# Side-chain replacements in an antibody Fv against SdhE

The surface this antibody covers on SdhE, an FAD assembly factor from Gammaproteobacteria, is made of helices and their adjoining loops. It mixes exposed hydrophobic side chains with acidic and basic ones.

Target sequence: MDDAILLKKLRWRCRRGMRELDQLFEHYLDHEWAAAPTEEREVFLFLLDCEDDKLWRWFMGYEECPHAHAVPLLDRIRALKA

Starting Fv: VH: EVQLVQSGAEVKKPGESLKISCKGSGYDSSRLIIGWVRQMPGKGLEWMGIIIIGSSITRYSPSFQGQVTISADKSITTAYLQWSSLKASDTAMYYCARNSVDVPGLGLNLWGQGTLVTVSS VL: DIVMTQTPLSSPVTLGQPASISCRSSQSLEDDDGKTLLSWLQQRPGQPPRLLIYEVSKRFSGVPDRFSGSGAGTDFTLKISRVEAEDVGVYYCMQHEHFPGTFGGGTKVEIK

Co-folded model of the target and the binder:
């Protein structure tokens, strides 16, 4: 897949309709995606498929994320400065 | 020990601007999440909004969207609550509170001492 | 927004006797994982609130075991098994299961 086409699709998927999640995911895409290893990219794609209210509760620490493999990426995204 | 220290009491007139602060001491400002809570005189608690200090991402309760601005300065581990034009109805005690990401489910487990804001002619 | 209704508004209690505070939500706080993000806060006179109970029934660190929480769905209860003078204050339930987080109206516990 063309990298430009892939990035367009990823940005569309980041725009989930909840502004706060959109910003968190777009920060990662803008700053981390290009240098991210394949395993981390796969985790990011997994998170994009999760439900908004679950993602929000995980990012806020209201609820423990049951997907242990995703926890380090949640921590990293939470810390990213725009 | 982790603490939240808020700026001092304010006496203002309607139409004036105000920015109050909540400074956290702790080892990891990137994991600090601060919520702002209003308590009007003689009334209960109201969520205003929340901010992730590290990313500066904010989310407002609908009744406060557009009424206040929540912001942060990660470099000094500080969250802010700001009004561009105060109203007498903004007279209240304002608390900041920390939400922990280290122990999920705790909610607001650490509270600042409060900042009393009085807005009168 | 989820409305949290507390009863009673005031609970005068004899020192050493139990107190029971009810909190009812306008919709279920059960999520599909079986967790319920319902907390209880205590606000002593002239002090900020402090966390007592989280996830319905879990006591926060340093909270005496005379405080207990229970409930499910829409109905939740905070109990103080033996009220002490230091327990005077206003108690709030709070939910953050659904955005925005919301508080109950508060219940004042006082010694009669």
């Amino acid at each position: 897949m063309d990298d430009a086409i892939l990035l367009k699709k990823l940005r569309w998927r980041c725009r989930r309709g909840m502004r706060e999640l959109d910003q968190l995911f777009e920060h990662y895409l803008d700053h981390e995606w290009a240098a991210a290893p394949t395993e981390e990219r796969e985790v990011f794609l997994f998170l994009l498929d999760c439900e908004d209210d679950k993602l929000w509760r995980w990012f806020m620490g209201y609820e423990e994320c049951p997907h242990a493999h995703a926890v380090p990426l949640l921590d990293r995204i939470r810390a990213l400065k725009a | 020990e982790v603490q939240l220290v808020q700026s001092g009491a304010e006496v203002k007139k309607p139409g004036e601007s105000l920015k109050i602060s909540c400074k956290g001491s702790g080892y990891d400002s990137s994991r600090l999440i601060i919520g702002w809570v209003r308590q009007m005189p003689g009334k209960g608690l109201e969520w205003m909004g929340i901010i992730i200090i590290g990313s500066s991402i904010t989310r407002y309760s609908p009744s406060f969207q557009g009424q206040v601005t929540i912001s942060a300065d990660k470099s000094i581990t500080t969250a802010y609550l700001q009004w561009s034009s105060l109203k007498a109805s903004d007279t209240a005690m304002y608390y900041c509170a920390r939400n922990s990401v280290d122990v999920p489910g705790l909610g607001l487990n650490l509270w600042g001492q409060g900042t009393l804001v009085t807005v009168s002619s | 927004d989820i409305v949290m209704t507390q009863t009673p508004l005031s609970s005068p209690v004899t020192l050493g006797q139990p107190a029971s505070i009810s909190c009812r939500s306008s919709q279920s706080l059960e999520d599909d994982d079986g967790k319920t993000l319902l907390s209880w806060l205590q606000q002593r006179p002239g002090q900020p609130p402090r966390l007592l109970i989280y996830e319905v029934s879990k006591r926060f660190s340093g909270v005496p075991d005379r405080f207990s929480g229970s409930g499910a769905g829409t109905d939740f209860t905070l109990k103080i098994s033996r009220v002490e003078a230091e327990d005077v204050g206003v108690y709030y339930c709070m939910q953050h299961e659904h955005f925005p987080g919301t508080f109950g109206g508060g219940t004042k516990v006082e010694i009669k």

Every structure and binding outcome here is computed, and none is measured. Numbering is sequential along each chain. Binder residues are marked heavy or light, and all others belong to SdhE. Each candidate is built from and compared with the parent, the best design so far.

## Heavy N99R and light L37S

Problem: Heavy N99, in CDR-H3, rests against target Y62, while light L37, in CDR-L1, touches R57 and Y62. What happens with arginine and serine in their places?

Solution: Computed binding drops sharply, and the parent stays. No reliable complex emerges. Arginine may crowd Y62 while serine withdraws hydrophobic support, but the two effects cannot be separated.

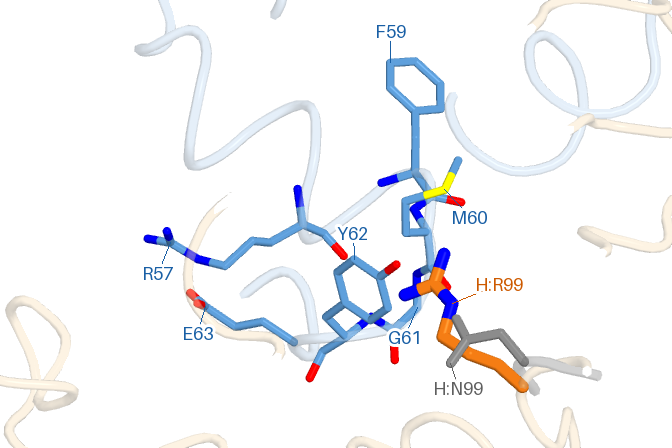
Heavy N99R is overlaid on the parent's pose, with the old side chain gray, the new one orange, and target residues including M60, G61 and Y62 blue. Only one of the repeated predictions is pictured each time, with dashes for its possible hydrogen bonds; the text counts only contacts that most of the models share.

## Heavy G105P and light D31G

Problem: Heavy G105, in CDR-H3, forms backbone hydrogen bonds with G61 and Y62. Light D31, in CDR-L1, makes salt bridges to K54 and R57 but lies near the acidic E63. How do proline and glycine fare?

Solution: The pair is predicted to be very harmful and is set aside. Its pose is uncertain. Proline has no backbone NH and restricts loop shape, so it may disrupt the backbone pairing, while glycine cannot form salt bridges.

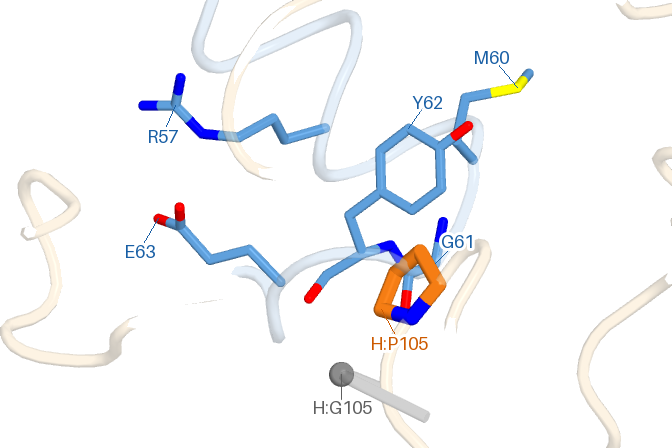
Heavy G105P is overlaid on the parent's pose beside target G61 and Y62.

## Heavy G54H and light E97S

Problem: Heavy G54, in CDR-H2, grazes target R78 through K81, and light E97, in CDR-L3, hydrogen-bonds to R57 through its backbone. What do histidine and serine do?

Solution: They are predicted to impair binding, so neither is kept. The new contacts cannot be placed with confidence. Serine could in principle retain a backbone bond, which makes crowding by histidine the likelier cause.

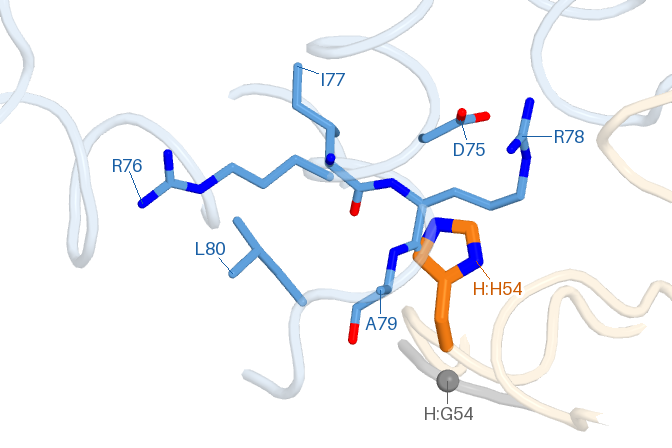
Heavy G54H is laid onto the parent's pose near target R78, A79 and L80.

## Heavy S30M and light H96V

Problem: Heavy S30, in CDR-H1, brushes R78 and A79, and light H96, in CDR-L3, lies against Y62. Do two more hydrophobic side chains change anything?

Solution: The replacements are predicted to be harmless but bring no clear gain, and the parent remains. Methionine meets A79, valine still touches Y62, and heavy K74 now contacts the similarly charged K81. Added packing and repulsion may offset each other.

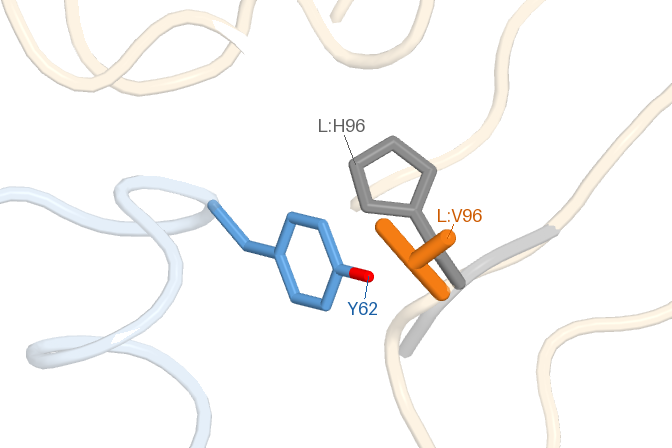
Light H96V is shown with target Y62.

## Heavy I33L and heavy T58Y

Problem: Heavy I33, in CDR-H1, presses against M60, whereas heavy T58, in CDR-H2, only just reaches E20. What follows from leucine and tyrosine here?

Solution: Computed binding goes far down, and the candidate is dropped. Without a dependable structure, the cause is open. Leucine's different branching may fit M60 poorly, or tyrosine may be too large for its position.

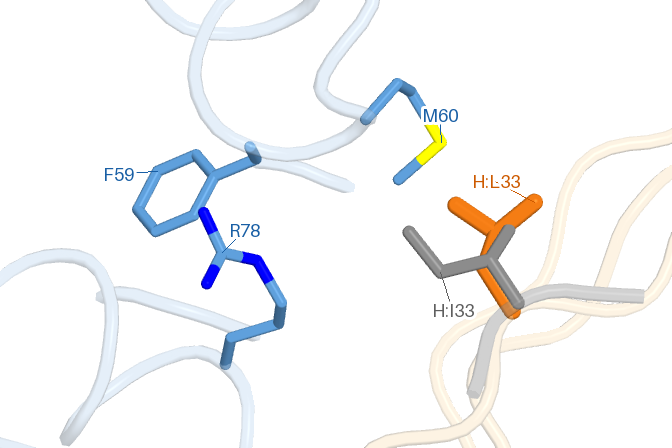
Heavy I33L is overlaid on the parent's pose with target F59, M60 and R78.

## Heavy T58A and light G101P

Problem: Heavy T58 skims E20, and light G101, in CDR-L3, has no consistent target contact. How do alanine and proline compare?

Solution: Together they are predicted to improve binding, and this candidate becomes the parent. Alanine lightly touches R19 and E20, and proline just reaches Y62. Such faint contacts do not explain the gain, though proline may steady its loop in a useful shape.

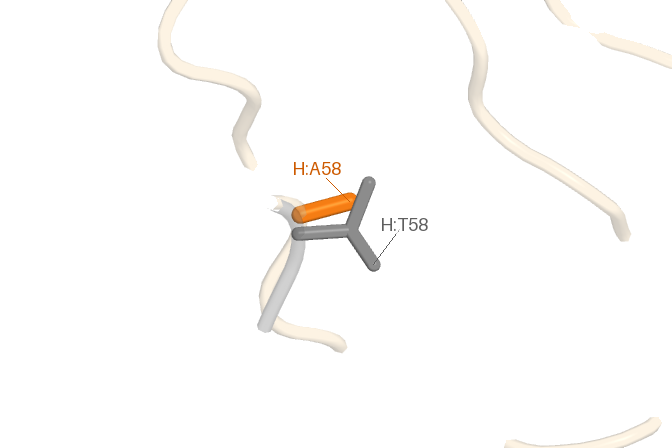
Heavy T58A is shown with no target residue close enough to draw.

## Heavy R31Q and heavy I57Y

Problem: Heavy R31, in CDR-H1, forms a salt bridge with D75 while sitting near the positive R78. Heavy I57, in CDR-H2, lies along E20, Q23 and L24. What comes of glutamine and tyrosine?

Solution: They are predicted to impair binding severely and are not carried forward. The model settles on no trustworthy pose. Glutamine gives up the charge that pairs with D75, and tyrosine may be too bulky against the helix.

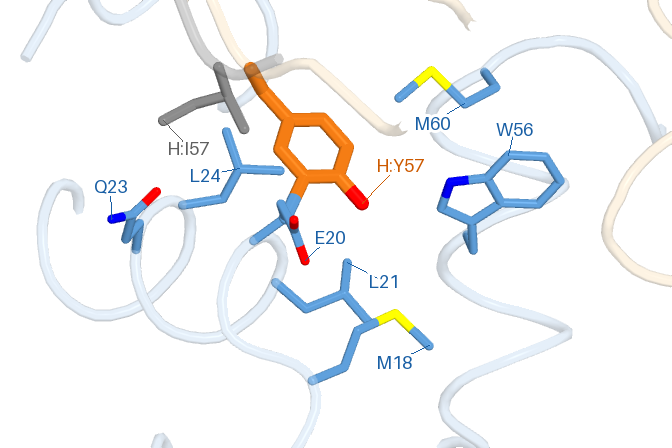
Heavy I57Y appears among target E20, Q23, L24, W56 and M60.

## Heavy N99L and light K35A

Problem: In this parent, heavy N99 touches Y62 and hydrogen-bonds to the M60 backbone. Light K35, in CDR-L1, has no lasting target partner. What is the effect of leucine and alanine?

Solution: Computed binding falls steeply, leaving the parent in place. The bound arrangement is unclear. Leucine is close to asparagine in size but cannot make its side-chain hydrogen bond, which suggests that polarity matters here.

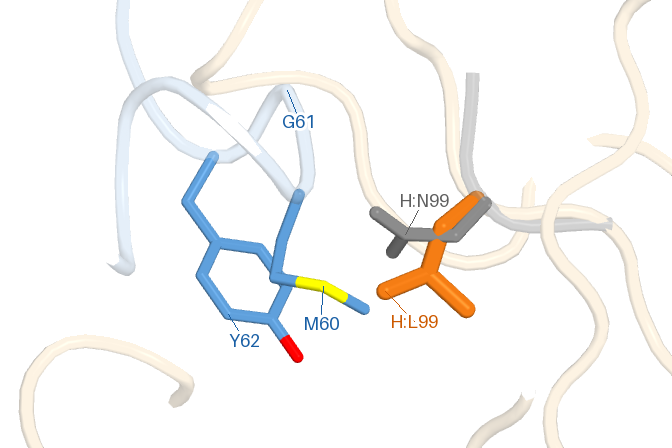
Heavy N99L is laid onto the parent's pose by target M60, G61 and Y62.

## Heavy I52P and heavy V101P

Problem: Heavy I52, in CDR-H2, nestles among L24, M60 and R78, and heavy V101, in CDR-H3, contacts G61 and R78. What if both become proline?

Solution: The change is predicted to be highly harmful and is discarded. No convincing complex forms in the model. The prolines may distort both loops and remove packing around R78.

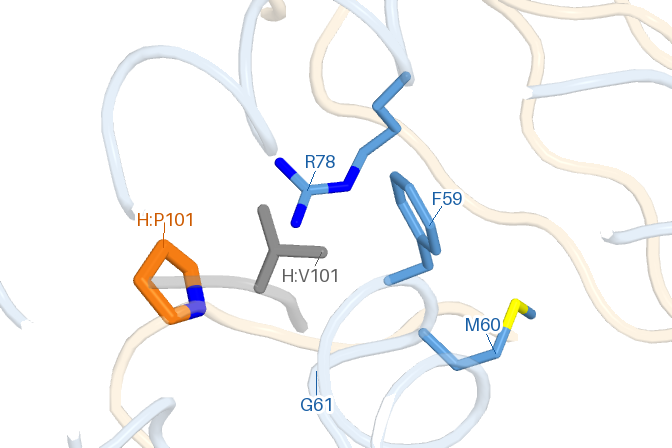
Heavy V101P is overlaid on the parent's pose near target M60, G61 and R78.

## Heavy I52W and heavy G54W

Problem: Heavy I52 contacts L24, M60 and R78, while nearby heavy G54 skirts R78 through K81. How does the interface respond to two tryptophans?

Solution: Computed binding plunges, and the parent is unchanged. The contacts are unresolved, but two large rings plausibly need more room than this part of SdhE offers.

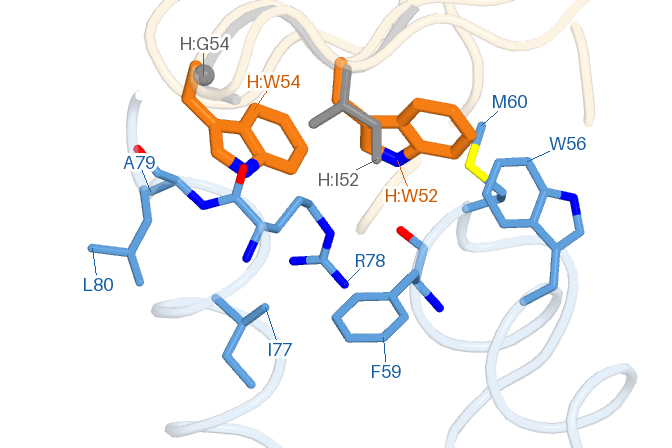
Heavy I52W and heavy G54W are laid onto the parent's pose with target M60, R78 and A79.

## Heavy S30N and heavy I52R

Problem: Heavy S30 now rests on A79, and heavy I52 sits against L24, M60 and R78. Where do asparagine and arginine lead?

Solution: This pair is predicted to impair binding greatly and is left behind. It has no reliable pose. Arginine would bring positive charge to a largely hydrophobic patch beside R78, a likely mismatch, although asparagine may contribute.

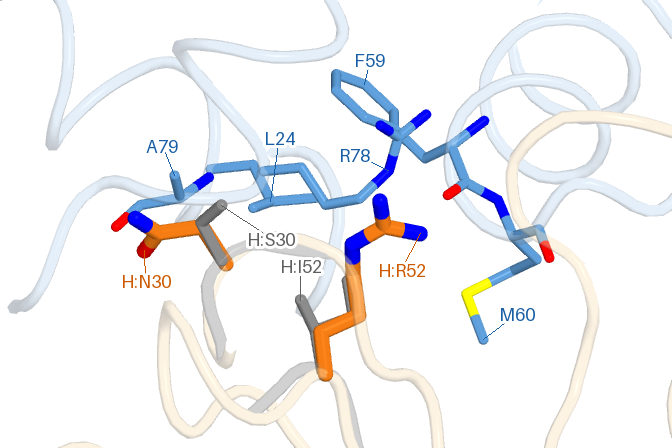
Heavy I52R and heavy S30N are overlaid on the parent's pose near target L24, M60, R78 and A79.

## Heavy P104K and light D31N

Problem: Heavy P104, in CDR-H3, leans on E63 and E64. Light D31 lies near the like-charged E63 and, in this parent, lacks its earlier salt bridges. What do lysine and asparagine bring?

Solution: Computed binding goes up, making this the new parent. Asparagine hydrogen-bonds to E63, while lysine finds no steady partner. Heavy W47 gains a hydrogen bond to Y62, heavy I50 reaches the same tyrosine, and heavy N99 meets G61. Meanwhile, heavy G105 loses its backbone bonds and light L37 leaves Y62. Turning repulsion into a hydrogen bond plausibly helps, but removing proline may also let CDR-H3 resettle.

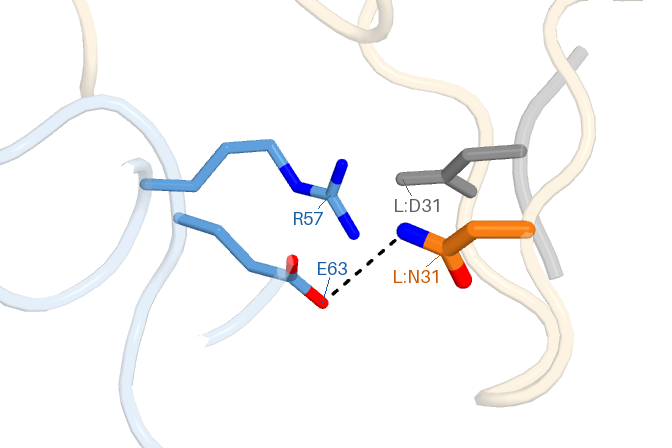
Light D31N is shown with target R57 and E63.

## Heavy G107Q and light F99L

Problem: Heavy G107, in CDR-H3, now pairs backbone to backbone with G61, and light F99, in CDR-L3, lies against W56. How do glutamine and leucine perform?

Solution: They are predicted to be strongly harmful, so the parent stands. The complex cannot be modelled confidently. The backbone pairing may depend on glycine's flexibility, and leucine may cover W56 less well than an aromatic ring.

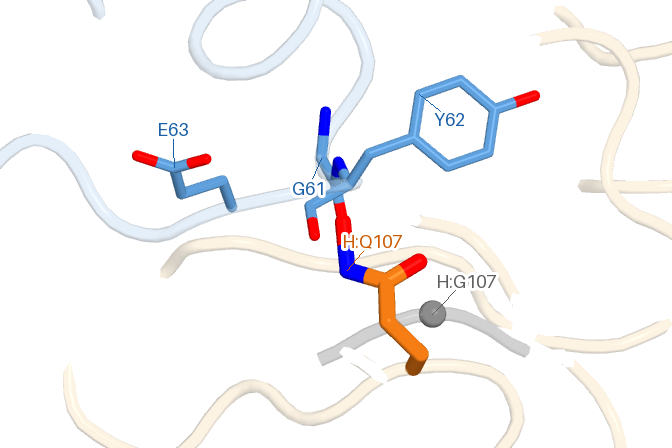
Heavy G107Q appears beside target G61, Y62 and E63.

## Heavy I57V and light E97L

Problem: Heavy I57 touches E20, Q23, L24 and H27. Light E97 holds R57 by a backbone hydrogen bond and a salt bridge. What results from valine and leucine?

Solution: The pair is predicted to be helpful, and both replacements pass into the parent. Valine keeps the helix contacts except H27. Leucine retains the backbone bond and packs against R57. Elsewhere, heavy L106 loses contact with Y62 and E64, and light D33 loses its salt bridge to K54. Packing along arginine's hydrocarbon stem may compensate, but the contacts do not fully explain the gain.

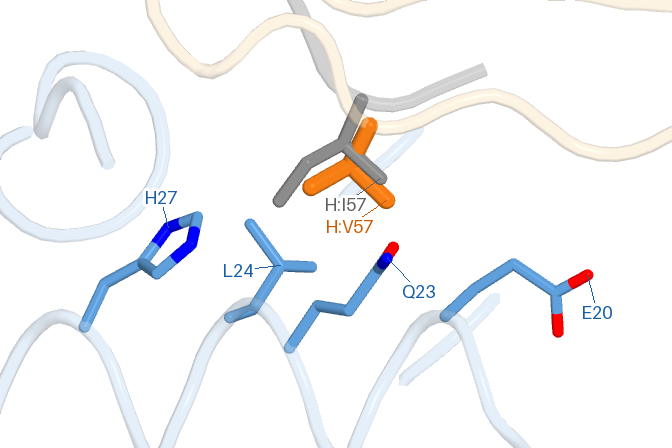
Heavy I57V is shown against target E20, Q23, L24 and H27.

## Heavy I52Y and heavy S100Q

Problem: Heavy I52 still sits among L24, M60 and R78, and heavy S100, in CDR-H3, grazes G61. What happens with tyrosine and glutamine?

Solution: Computed binding goes down by a wide margin, and neither is retained. No clear pose is available. Both side chains grow, so either could push its loop away from the target.

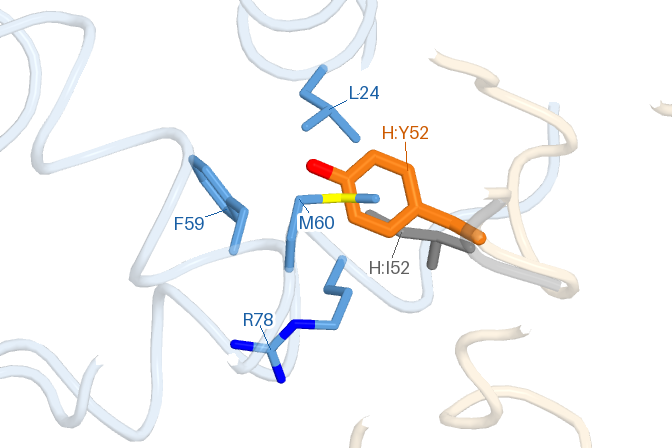
Heavy I52Y appears with target L24, F59, M60 and R78.

## Heavy I52D and heavy S55F

Problem: Heavy I52 touches L24, M60 and R78, and its CDR-H2 neighbour heavy S55 shares a backbone hydrogen bond with R78. How do aspartate and phenylalanine fare?

Solution: They are predicted to impair binding heavily, and the parent is kept. The geometry is uncertain. Any attraction between aspartate and R78 may be outweighed by burying a charge beside L24 and M60, and phenylalanine could disturb the backbone pairing.

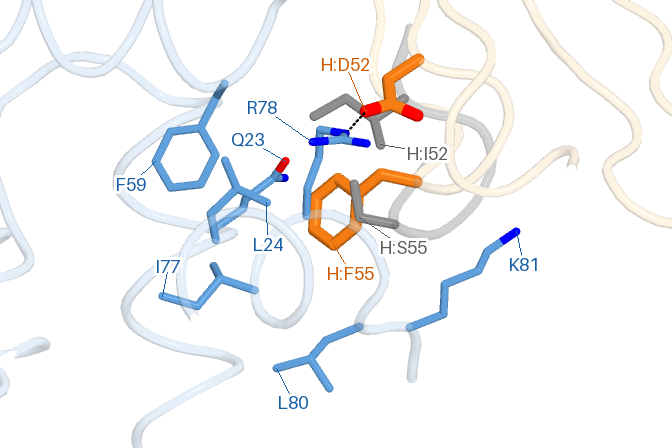
Heavy S55F and heavy I52D are shown near target L24, R78 and K81.

## Heavy L106A and light H96R

Problem: Heavy L106, in CDR-H3, rests on E63. Light H96 packs against Y62 and hydrogen-bonds to its backbone. What do alanine and arginine change?

Solution: Computed binding goes down, and the candidate is set aside. Alanine has no steady target contact. Arginine still touches Y62 but bonds to the G61 backbone instead. The hydrogen bonds from heavy W47 to Y62 and light L97 to R57 disappear, as does light L37's contact with E63, suggesting that the disturbance spreads to neighbours.

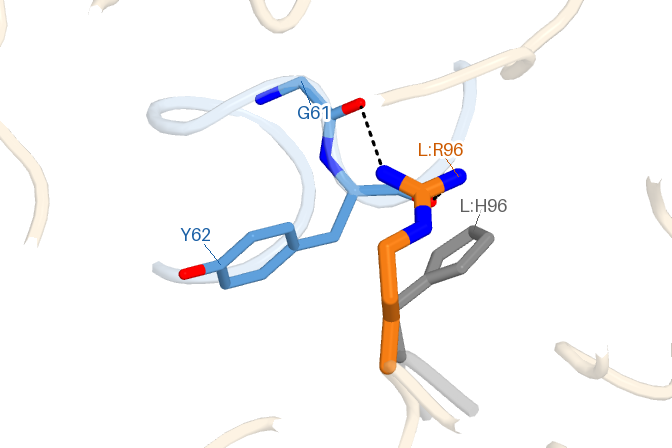
Light H96R is shown beside target G61 and Y62.

## Heavy G54V and heavy V57Y

Problem: Heavy G54 brushes R78 through K81, and heavy V57 lies on E20, Q23 and L24. What is the effect of valine and tyrosine?

Solution: The combination is predicted to be very harmful and is not adopted. Valine contacts A79 and K81, while tyrosine touches E20, L24, W56 and M60 and hydrogen-bonds to W56. However, heavy I52 loses L24, heavy S55 loses its bond to R78, and heavy K74 trades its bond to A79 for contact with K81. Light E55 also approaches the like-charged E64. The larger side chains seem to gain their contacts by displacing more valuable ones.

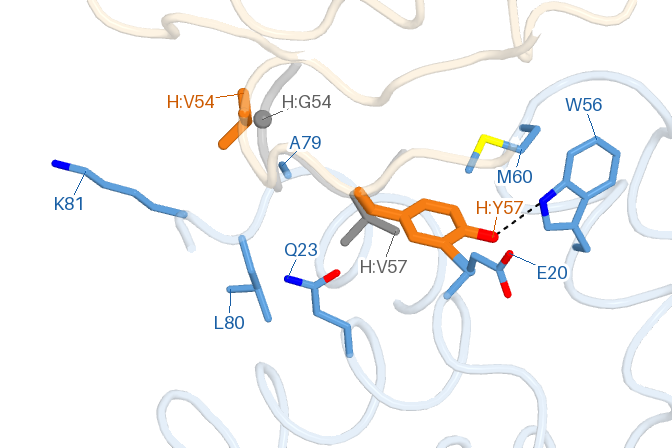
Heavy V57Y and heavy G54V appear with target E20, W56, M60, A79 and K81.

## The resulting design and what SdhE asks of a binder

The best design carries heavy I57V, T58A and P104K with light D31N, E97L and G101P. Its computed binding is far better than the start's, and its interface is modelled with confidence.

Final Fv: VH: EVQLVQSGAEVKKPGESLKISCKGSGYDSSRLIIGWVRQMPGKGLEWMGIIIIGSSVARYSPSFQGQVTISADKSITTAYLQWSSLKASDTAMYYCARNSVDVKGLGLNLWGQGTLVTVSS VL: DIVMTQTPLSSPVTLGQPASISCRSSQSLENDDGKTLLSWLQQRPGQPPRLLIYEVSKRFSGVPDRFSGSGAGTDFTLKISRVEAEDVGVYYCMQHLHFPPTFGGGTKVEIK

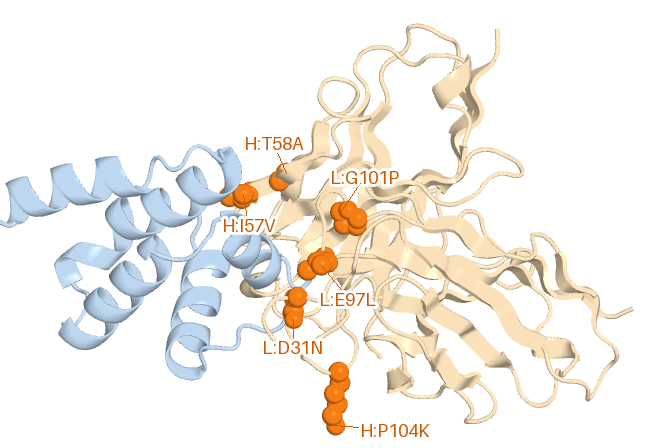
The whole final complex shows SdhE in pale blue and the binder in pale orange, with side chains that differ from the start as orange spheres.

Because the replacements come in pairs, preferences at single positions are inferences. The predictions favor medium-sized hydrophobic side chains over target L24, W56 and M60, supplied by heavy I33, I50, I52 and V57, with the aromatic light F99 against W56. Target Y62 is held by packing and hydrogen bonds from heavy W47, heavy N99 and light H96, and a compact polar side chain appears best at heavy 99.

Around this core, the predictions favor matched charges: heavy R31 with target D75, heavy R59 with target E20, light D32 with target K54, and light K35 with target E64. They also favor a neutral hydrogen-bonding residue at light 31 facing E63, leucine at light 97 along R57, and a small residue at heavy 58 together with proline at light 101.

The main things to avoid are proline, charge or aromatic bulk at heavy 52, tyrosine at heavy 57, and larger residues in place of glycine at heavy 54 or 107. Above all, the predictions favor a close fit that preserves the hydrogen bonds to SdhE's backbone around M60 to Y62 and R78 to A79, even when a bigger side chain could touch more of the target.